The target was the phosphocarrier protein FPr from Planctomycetaceae, or possibly one domain of it.

Target sequence: MSPIAHMSGTALISRPVKLNLAQGLHIRACSRVVALVGGFDGQMRIRYGNRSADASSMFDLMQLAALPGADLVLEGQGDGAEAVLDALERFFSQTSESAE

Starting minibinder sequence: NLKEKEEEAIAILIKKMGYAFQYFYKQNGKPFIKNFIKDLRRFLKFAVDFIKTSTSEELKKGVKNLLKLIIKEFSGDPNFNSVIEEFKKYI

All structures and binding outcomes here were predicted, with no experimental measurements behind them.

The first mutant carried Y19E. In the starting design, which served as the baseline, Tyr19 on helix 1 rested against the target's Ile27. The predicted hold on the target was neither tighter nor looser, and the baseline stayed. Glutamate only grazed Ile27, so the ring's contact probably contributed little.

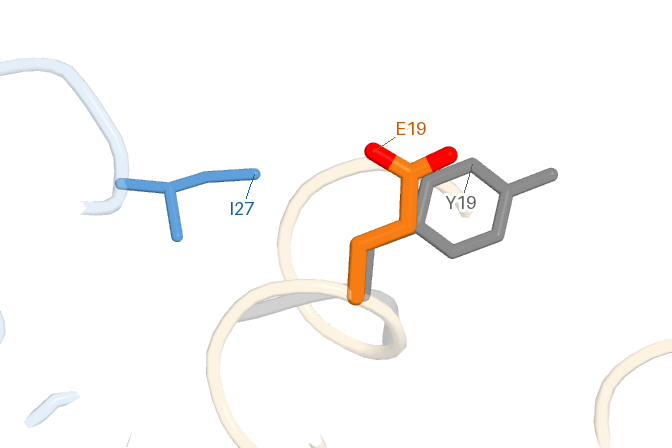
Y19E beside the target's Ile27, with the old side chain in gray, the new one in orange and the target in blue. Only one of the repeated predictions is pictured each time, with dashes for its possible hydrogen bonds; a bond that most other predictions lack is treated as absent in the text.

F46L changed a phenylalanine on binder helix 2 that lay against the target's Phe59. Against the baseline, it likely lost on binding by a wide margin. No reliable bound arrangement emerged. Leucine is hydrophobic too, but lacks the reach and flat face that may be needed to meet the target's ring.

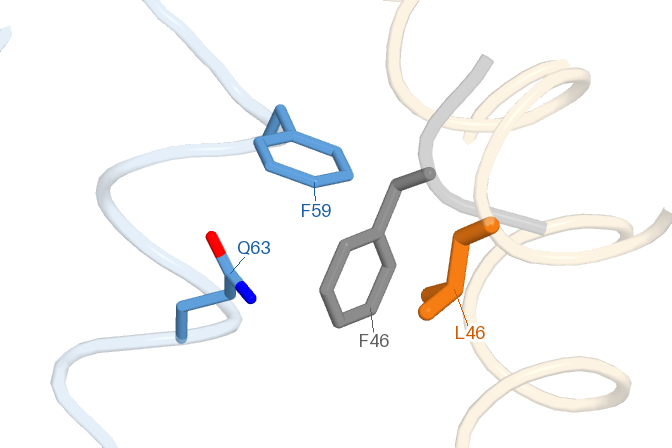
F46L with the target's Phe59 and Gln63.

F24L replaced a ring on helix 1 that covered the target's Ser31, Val34 and Met58. The predicted verdict was strongly destabilizing for binding. The mutant could not be placed on the target with confidence, suggesting that hydrophobicity alone did not replace the ring's broad fit.

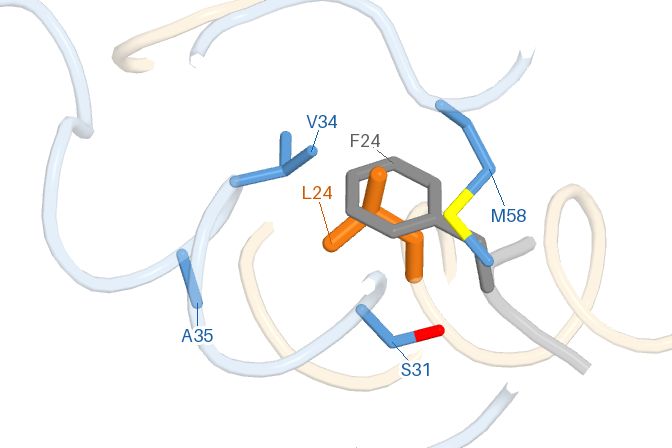
F24L with the target's Ser31, Val34, Ala35 and Met58.

K16R altered a helix 1 lysine that only brushed the target's Ile27 and Met62. The predicted hold became tighter, and this mutant became the baseline. Arginine kept the positive charge and touched the same residues just as lightly, so the contacts did not explain the gain.

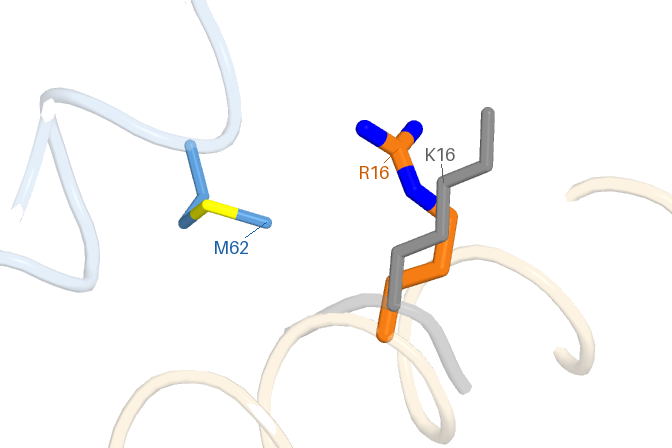
K16R near the target's Met62.

One mutant combined F24A, N28S and N35G. The binder's Phe24 covered the target's Ser31, Val34 and Met58, its Asn28 grazed Ser31 and Ala35, and its Asn35 hydrogen-bonded to the Ser56 backbone. Against the baseline, the combination likely lost heavily on binding. Its placement was uncertain. Removing both a ring and a hydrogen-bonding side chain could account for that, though the edits could not be judged separately.

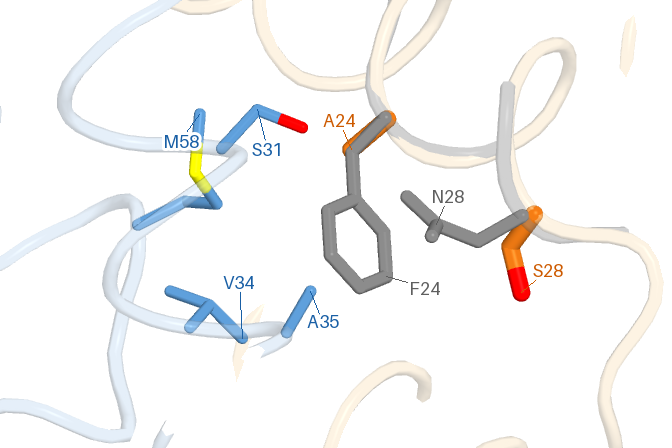
F24A and N28S laid onto the earlier design's pose, with the target's Ser31, Val34, Ala35 and Met58.

A20G, F24E and F32G came together. The binder's Ala20 nestled against the target's Ile27 and Met62, Phe24 met Ser31, Val34 and Met58, and the loop residue Phe32 lay over Gly38 and Gly39. The set was predicted to destabilize binding severely. No dependable complex was found. Each edit removed nonpolar surface, and the glycines may also have made the binder too flexible.

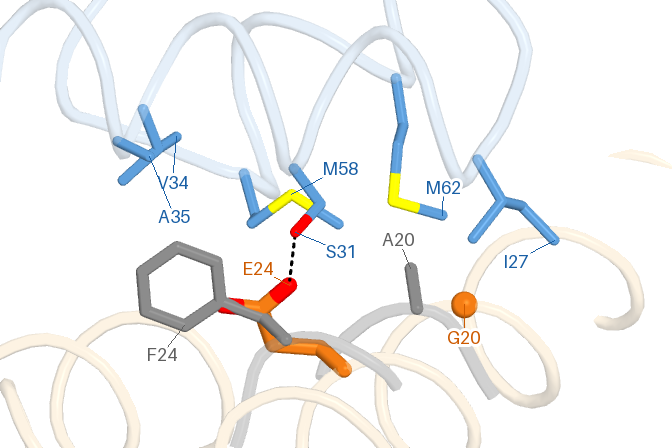
F24E and A20G with the target's Ile27, Ser31, Val34, Met58 and Met62.

Another mutant carried Y23Q, N35E and D39N. The binder's Tyr23 leaned on the target's Ile27, Arg28 and Ser31, and Asn35 bonded to the Ser56 backbone. Its Asp39 touched Ser57 and Phe59 and hydrogen-bonded to Ser57 and the backbone of Met58 and Phe59. The predicted hold was far looser. The binding geometry was unresolved. Those backbone groups lie at the start of a target helix, where a negative charge is favorable, so neutralizing Asp39 was one plausible cause.

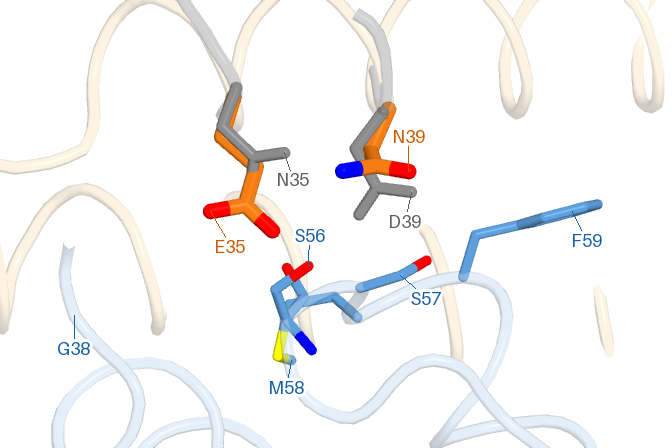
D39N and N35E laid onto the earlier design's pose, with the target's Ser56, Ser57, Met58 and Phe59.

N28L changed the helix 1 asparagine that, in this baseline, lightly touched the target's Ser31 and Ala35. It likely lost to the baseline on binding, and by a lot. No trustworthy placement remained. Such light contacts did not explain so large a loss, although leucine's branched shape may have fitted poorly.

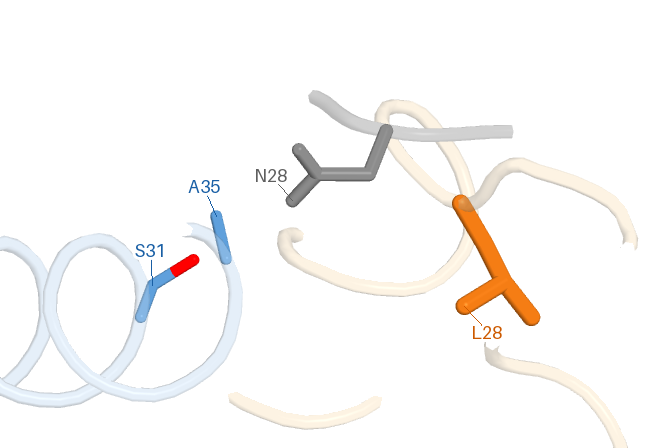
N28L with the target's Ser31 and Ala35.

Y19V, D39L and F46I were made together. The binder's Tyr19 now only skimmed the target's Ile27, Asp39 bonded to the Ser57 to Phe59 stretch, and Phe46 met Phe59. The predicted verdict was strongly destabilizing for binding. The complex was poorly defined. Leucine's side chain cannot accept hydrogen bonds, and isoleucine removed a ring already shown to be sensitive, so either could have been responsible.

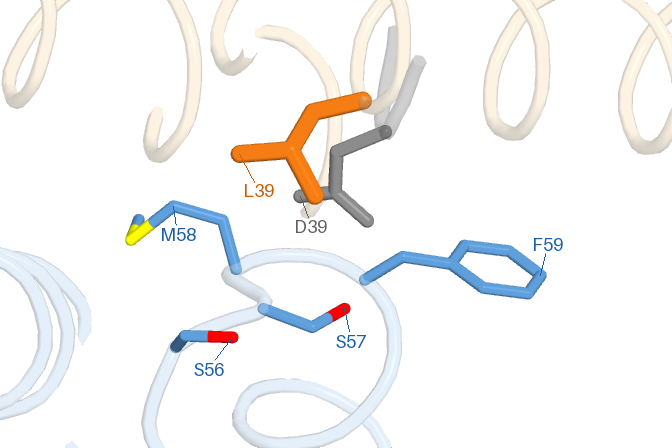
D39L laid onto the earlier design's pose, with the target's Ser56, Ser57, Met58 and Phe59.

A further mutant joined L13W, F32Y and F46L. The binder's Leu13 brushed the target's Met62 and Gln63, Phe32 covered Gly38 and Gly39, and Phe46 rested on Phe59. Its computed hold was much looser. It had no convincing bound position. F46L had done this alone, so the result said little about the other two edits.

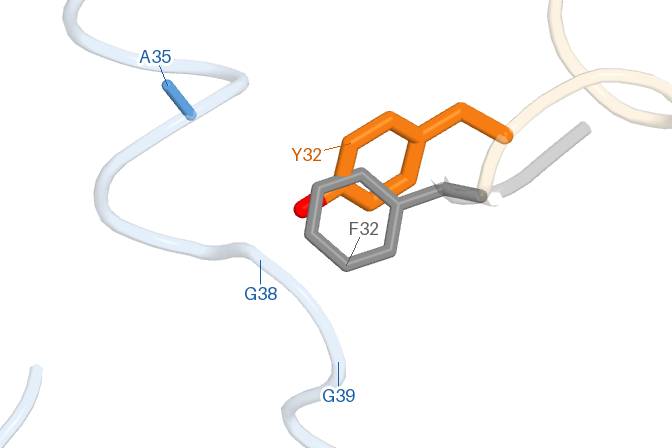
F32Y with the target's Ala35, Gly38 and Gly39.

Y23W and D39I replaced the binder tyrosine lying along the target's Ile27, Arg28 and Ser31 and the aspartate bonded to Ser57, Met58 and Phe59. Against the baseline, the pair likely lost badly on binding. Where it would sit was unclear. Isoleucine would leave the target's backbone NH groups without their partner, and tryptophan may have been too bulky, but neither edit was tested alone.

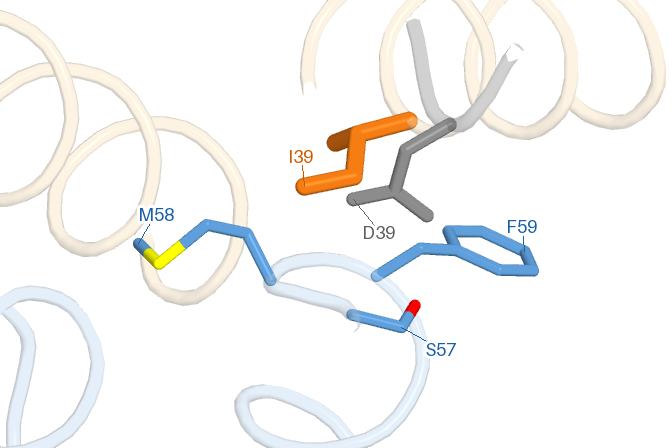
D39I laid onto the earlier design's pose, with the target's Ser57, Met58 and Phe59.

L44R changed a helix 2 leucine that had no lasting contact with the target. It was predicted to be highly destabilizing for binding. Arginine made no steady contact either, but the binder's Asn35 lost its hydrogen bond to the target's Ser56 backbone. The charge may have disturbed the binder's own packing and shifted the helix.

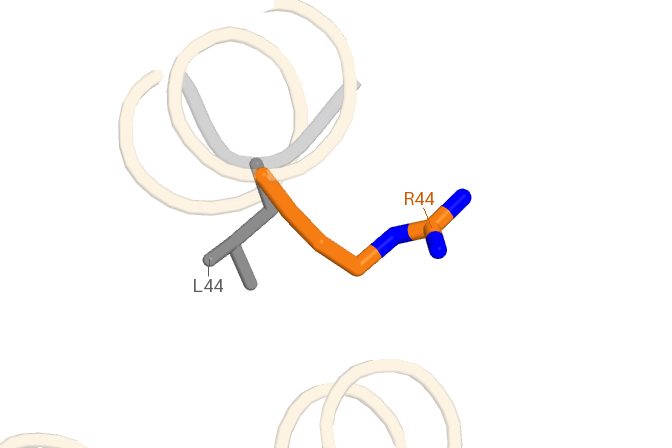
L44R, with no target residue close enough to be drawn.

A20I enlarged the binder alanine tucked against the target's Ile27 and Met62. The predicted hold became far looser. No credible bound arrangement was found. The helix probably approached the target so closely here that a larger, branched side chain had no room.

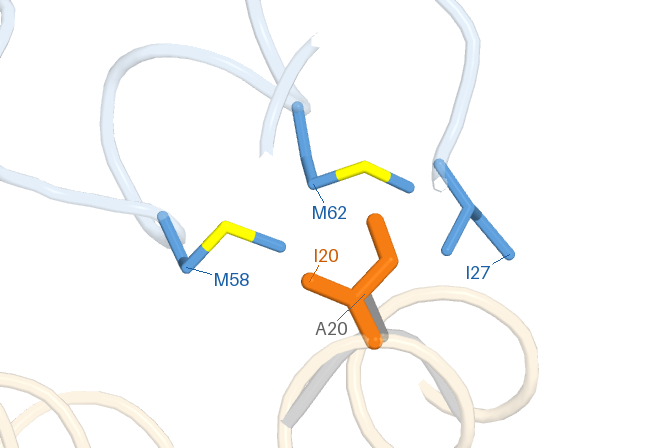
A20I laid onto the earlier design's pose, with the target's Ile27, Met58 and Met62.

I10K and Q27E changed two helix 1 residues, neither in steady contact with the target. Against the baseline, the pair likely won on binding, and both edits were carried forward. The new side chains also stayed clear of the target. Their charges may have suited the binder's surface or its long-range electrostatics, but the contacts offered no explanation.

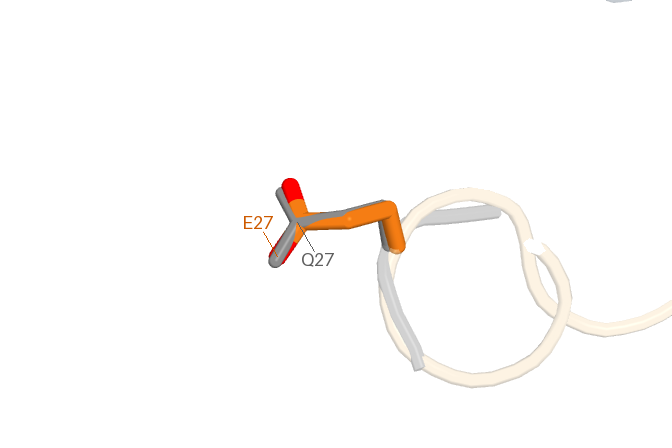
Q27E, with no target residue near enough to be drawn.

N1S, F24E and F32Y were combined next. The binder's Asn1 had no steady target contact, Phe24 covered the target's Ser31, Val34 and Met58, and Phe32 lay over Gly38 and Gly39. The predicted verdict was destabilizing for binding. Ser1 stayed clear, while Glu24 and Tyr32 kept the old partners and added hydrogen bonds to Ser31 and the Gly39 backbone, respectively. The binder's Asp39 also gained contact with Phe59. The new bonds may not have repaid the cost of pressing a charge against nonpolar residues.

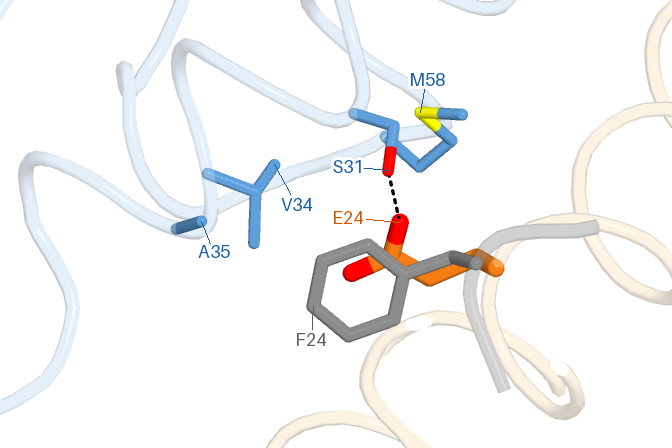
F24E with the target's Ser31, Val34, Ala35 and Met58.

One mutant carried M17I, N28F and L69E. The binder's Met17 touched the target's Phe59, Met62 and Gln63, Asn28 grazed Ser31 and Ala35, and Leu69 on helix 3 made no steady contact. The predicted hold was tighter, and all three edits entered the baseline. Ile17 kept Phe59 and Met62 but let go of Gln63, Phe28 settled onto Ser31 and Ala35, and Glu69 stayed clear. A flat ring may suit these small target residues where leucine did not, though no edit could be credited alone.

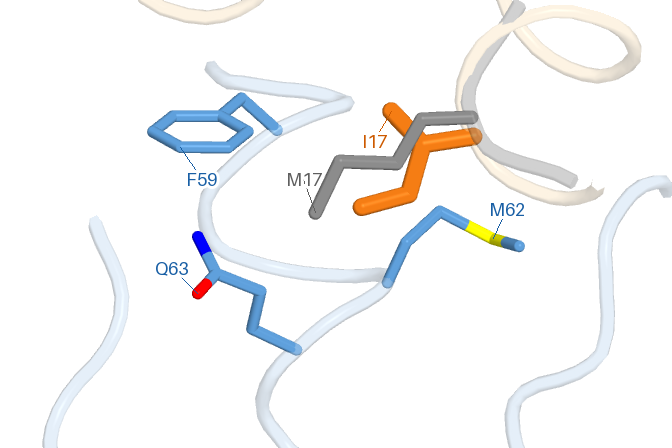
M17I with the target's Phe59, Met62 and Gln63.

L13V and A20I altered the binder leucine that skimmed the target's Met62 and Gln63 and the alanine against Ile27 and Met62. The pair likely lost to the baseline on binding by a large margin. Its placement was unreliable, as with A20I alone, so crowding at position 20 was again the simplest reading.

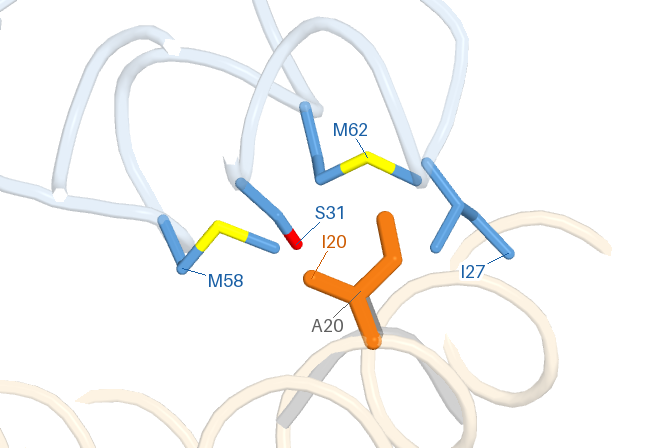
A20I laid onto the earlier design's pose, with the target's Ile27, Ser31, Met58 and Met62.

F21L replaced a helix 1 ring that pressed against the target's Met58 and Phe59. The edit was predicted to destabilize binding. Leucine lost Phe59 and only brushed Met58. The binder's Ile17 picked up Gln63 and its Asp39 picked up Phe59, but these contacts apparently did not make up for the ring.

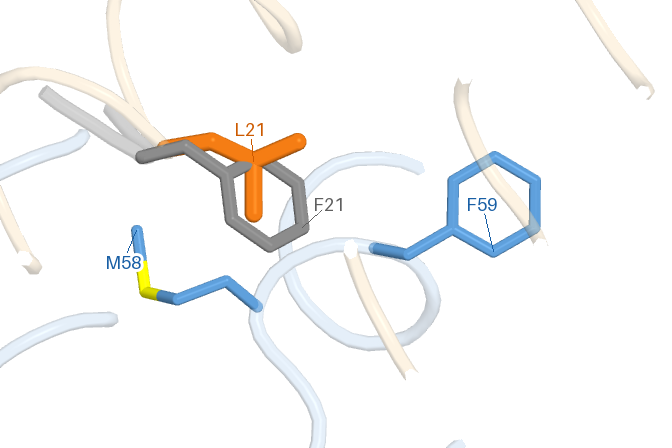
F21L with the target's Met58 and Phe59.

F24G, F28I and N35S came together. The binder's Phe24 now covered the target's Ser31, Val34 and Ala35, Phe28 lay on Ser31 and Ala35, and Asn35 bonded to the Ser56 backbone. The predicted hold was far looser. Gly24 only grazed Ser31 and Met58, and neither Ile28 nor Ser35 kept a steady contact. The smaller side chains probably left this side of the interface underfilled.

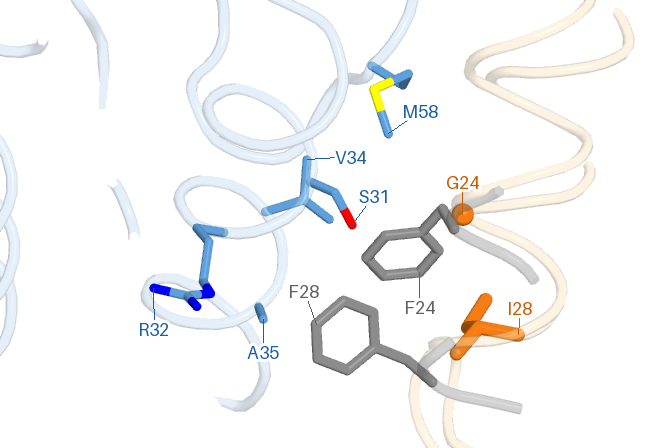
F24G and F28I with the target's Ser31, Arg32, Val34, Ala35 and Met58.

The best design carried I10K, K16R, M17I, Q27E, N28F and L69E. It was predicted to bind far better than the starting design, with a confidently modelled interface.

Final sequence: NLKEKEEEAKAILIKRIGYAFQYFYKEFGKPFIKNFIKDLRRFLKFAVDFIKTSTSEELKKGVKNLLKEIIKEFSGDPNFNSVIEEFKKYI

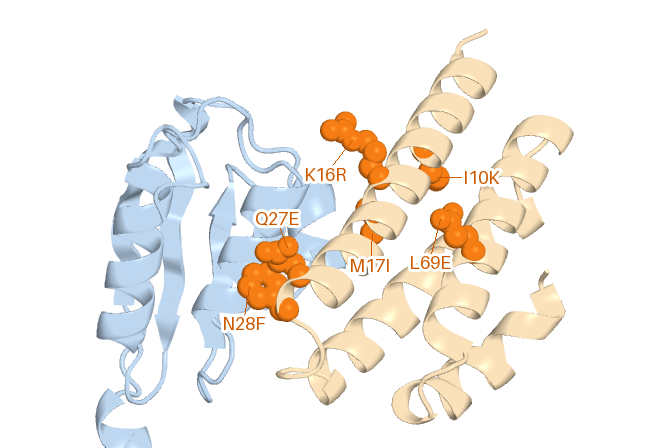
The whole final complex, with the target in pale blue, the binder in pale orange and the side chains that differ from the start as orange spheres.

The predictions favored aromatic rings over two parts of this target. Around its Met58 and Phe59, the binder used Phe21, Phe43 and Phe46, with Ile17 alongside. Over its Ser31, Val34 and Ala35, it used Phe24 and Phe28, flanked by Tyr23 toward Ile27 and Phe32 toward Gly38. Leucine alone at binder position 21, 24 or 46 weakened predicted binding, as it did in place of Asn28. Between the target's Ile27 and Met62, binder position 20 favored a small alanine, while the neighboring position 19 tolerated glutamate.

The favored designs also kept a polar set on helix 2: Asn35 for the target's Ser56 backbone, Asp39 for Ser57 and the backbone of Met58 and Phe59, and Arg42 for a hydrogen bond to Ser57 and a salt bridge with Asp60. Support for these was less direct, since Asn35 and Asp39 were changed only alongside other edits and Arg42 was never changed.

Arg16 was favored at the edge of the interface, and charges at binder positions 10, 27 and 69 appeared in mutants with better predicted binding. The predictions argued against shrinking the rings at 21, 24 and 46, crowding position 20, or replacing Leu44 with arginine, even though that residue made no steady contact with the target.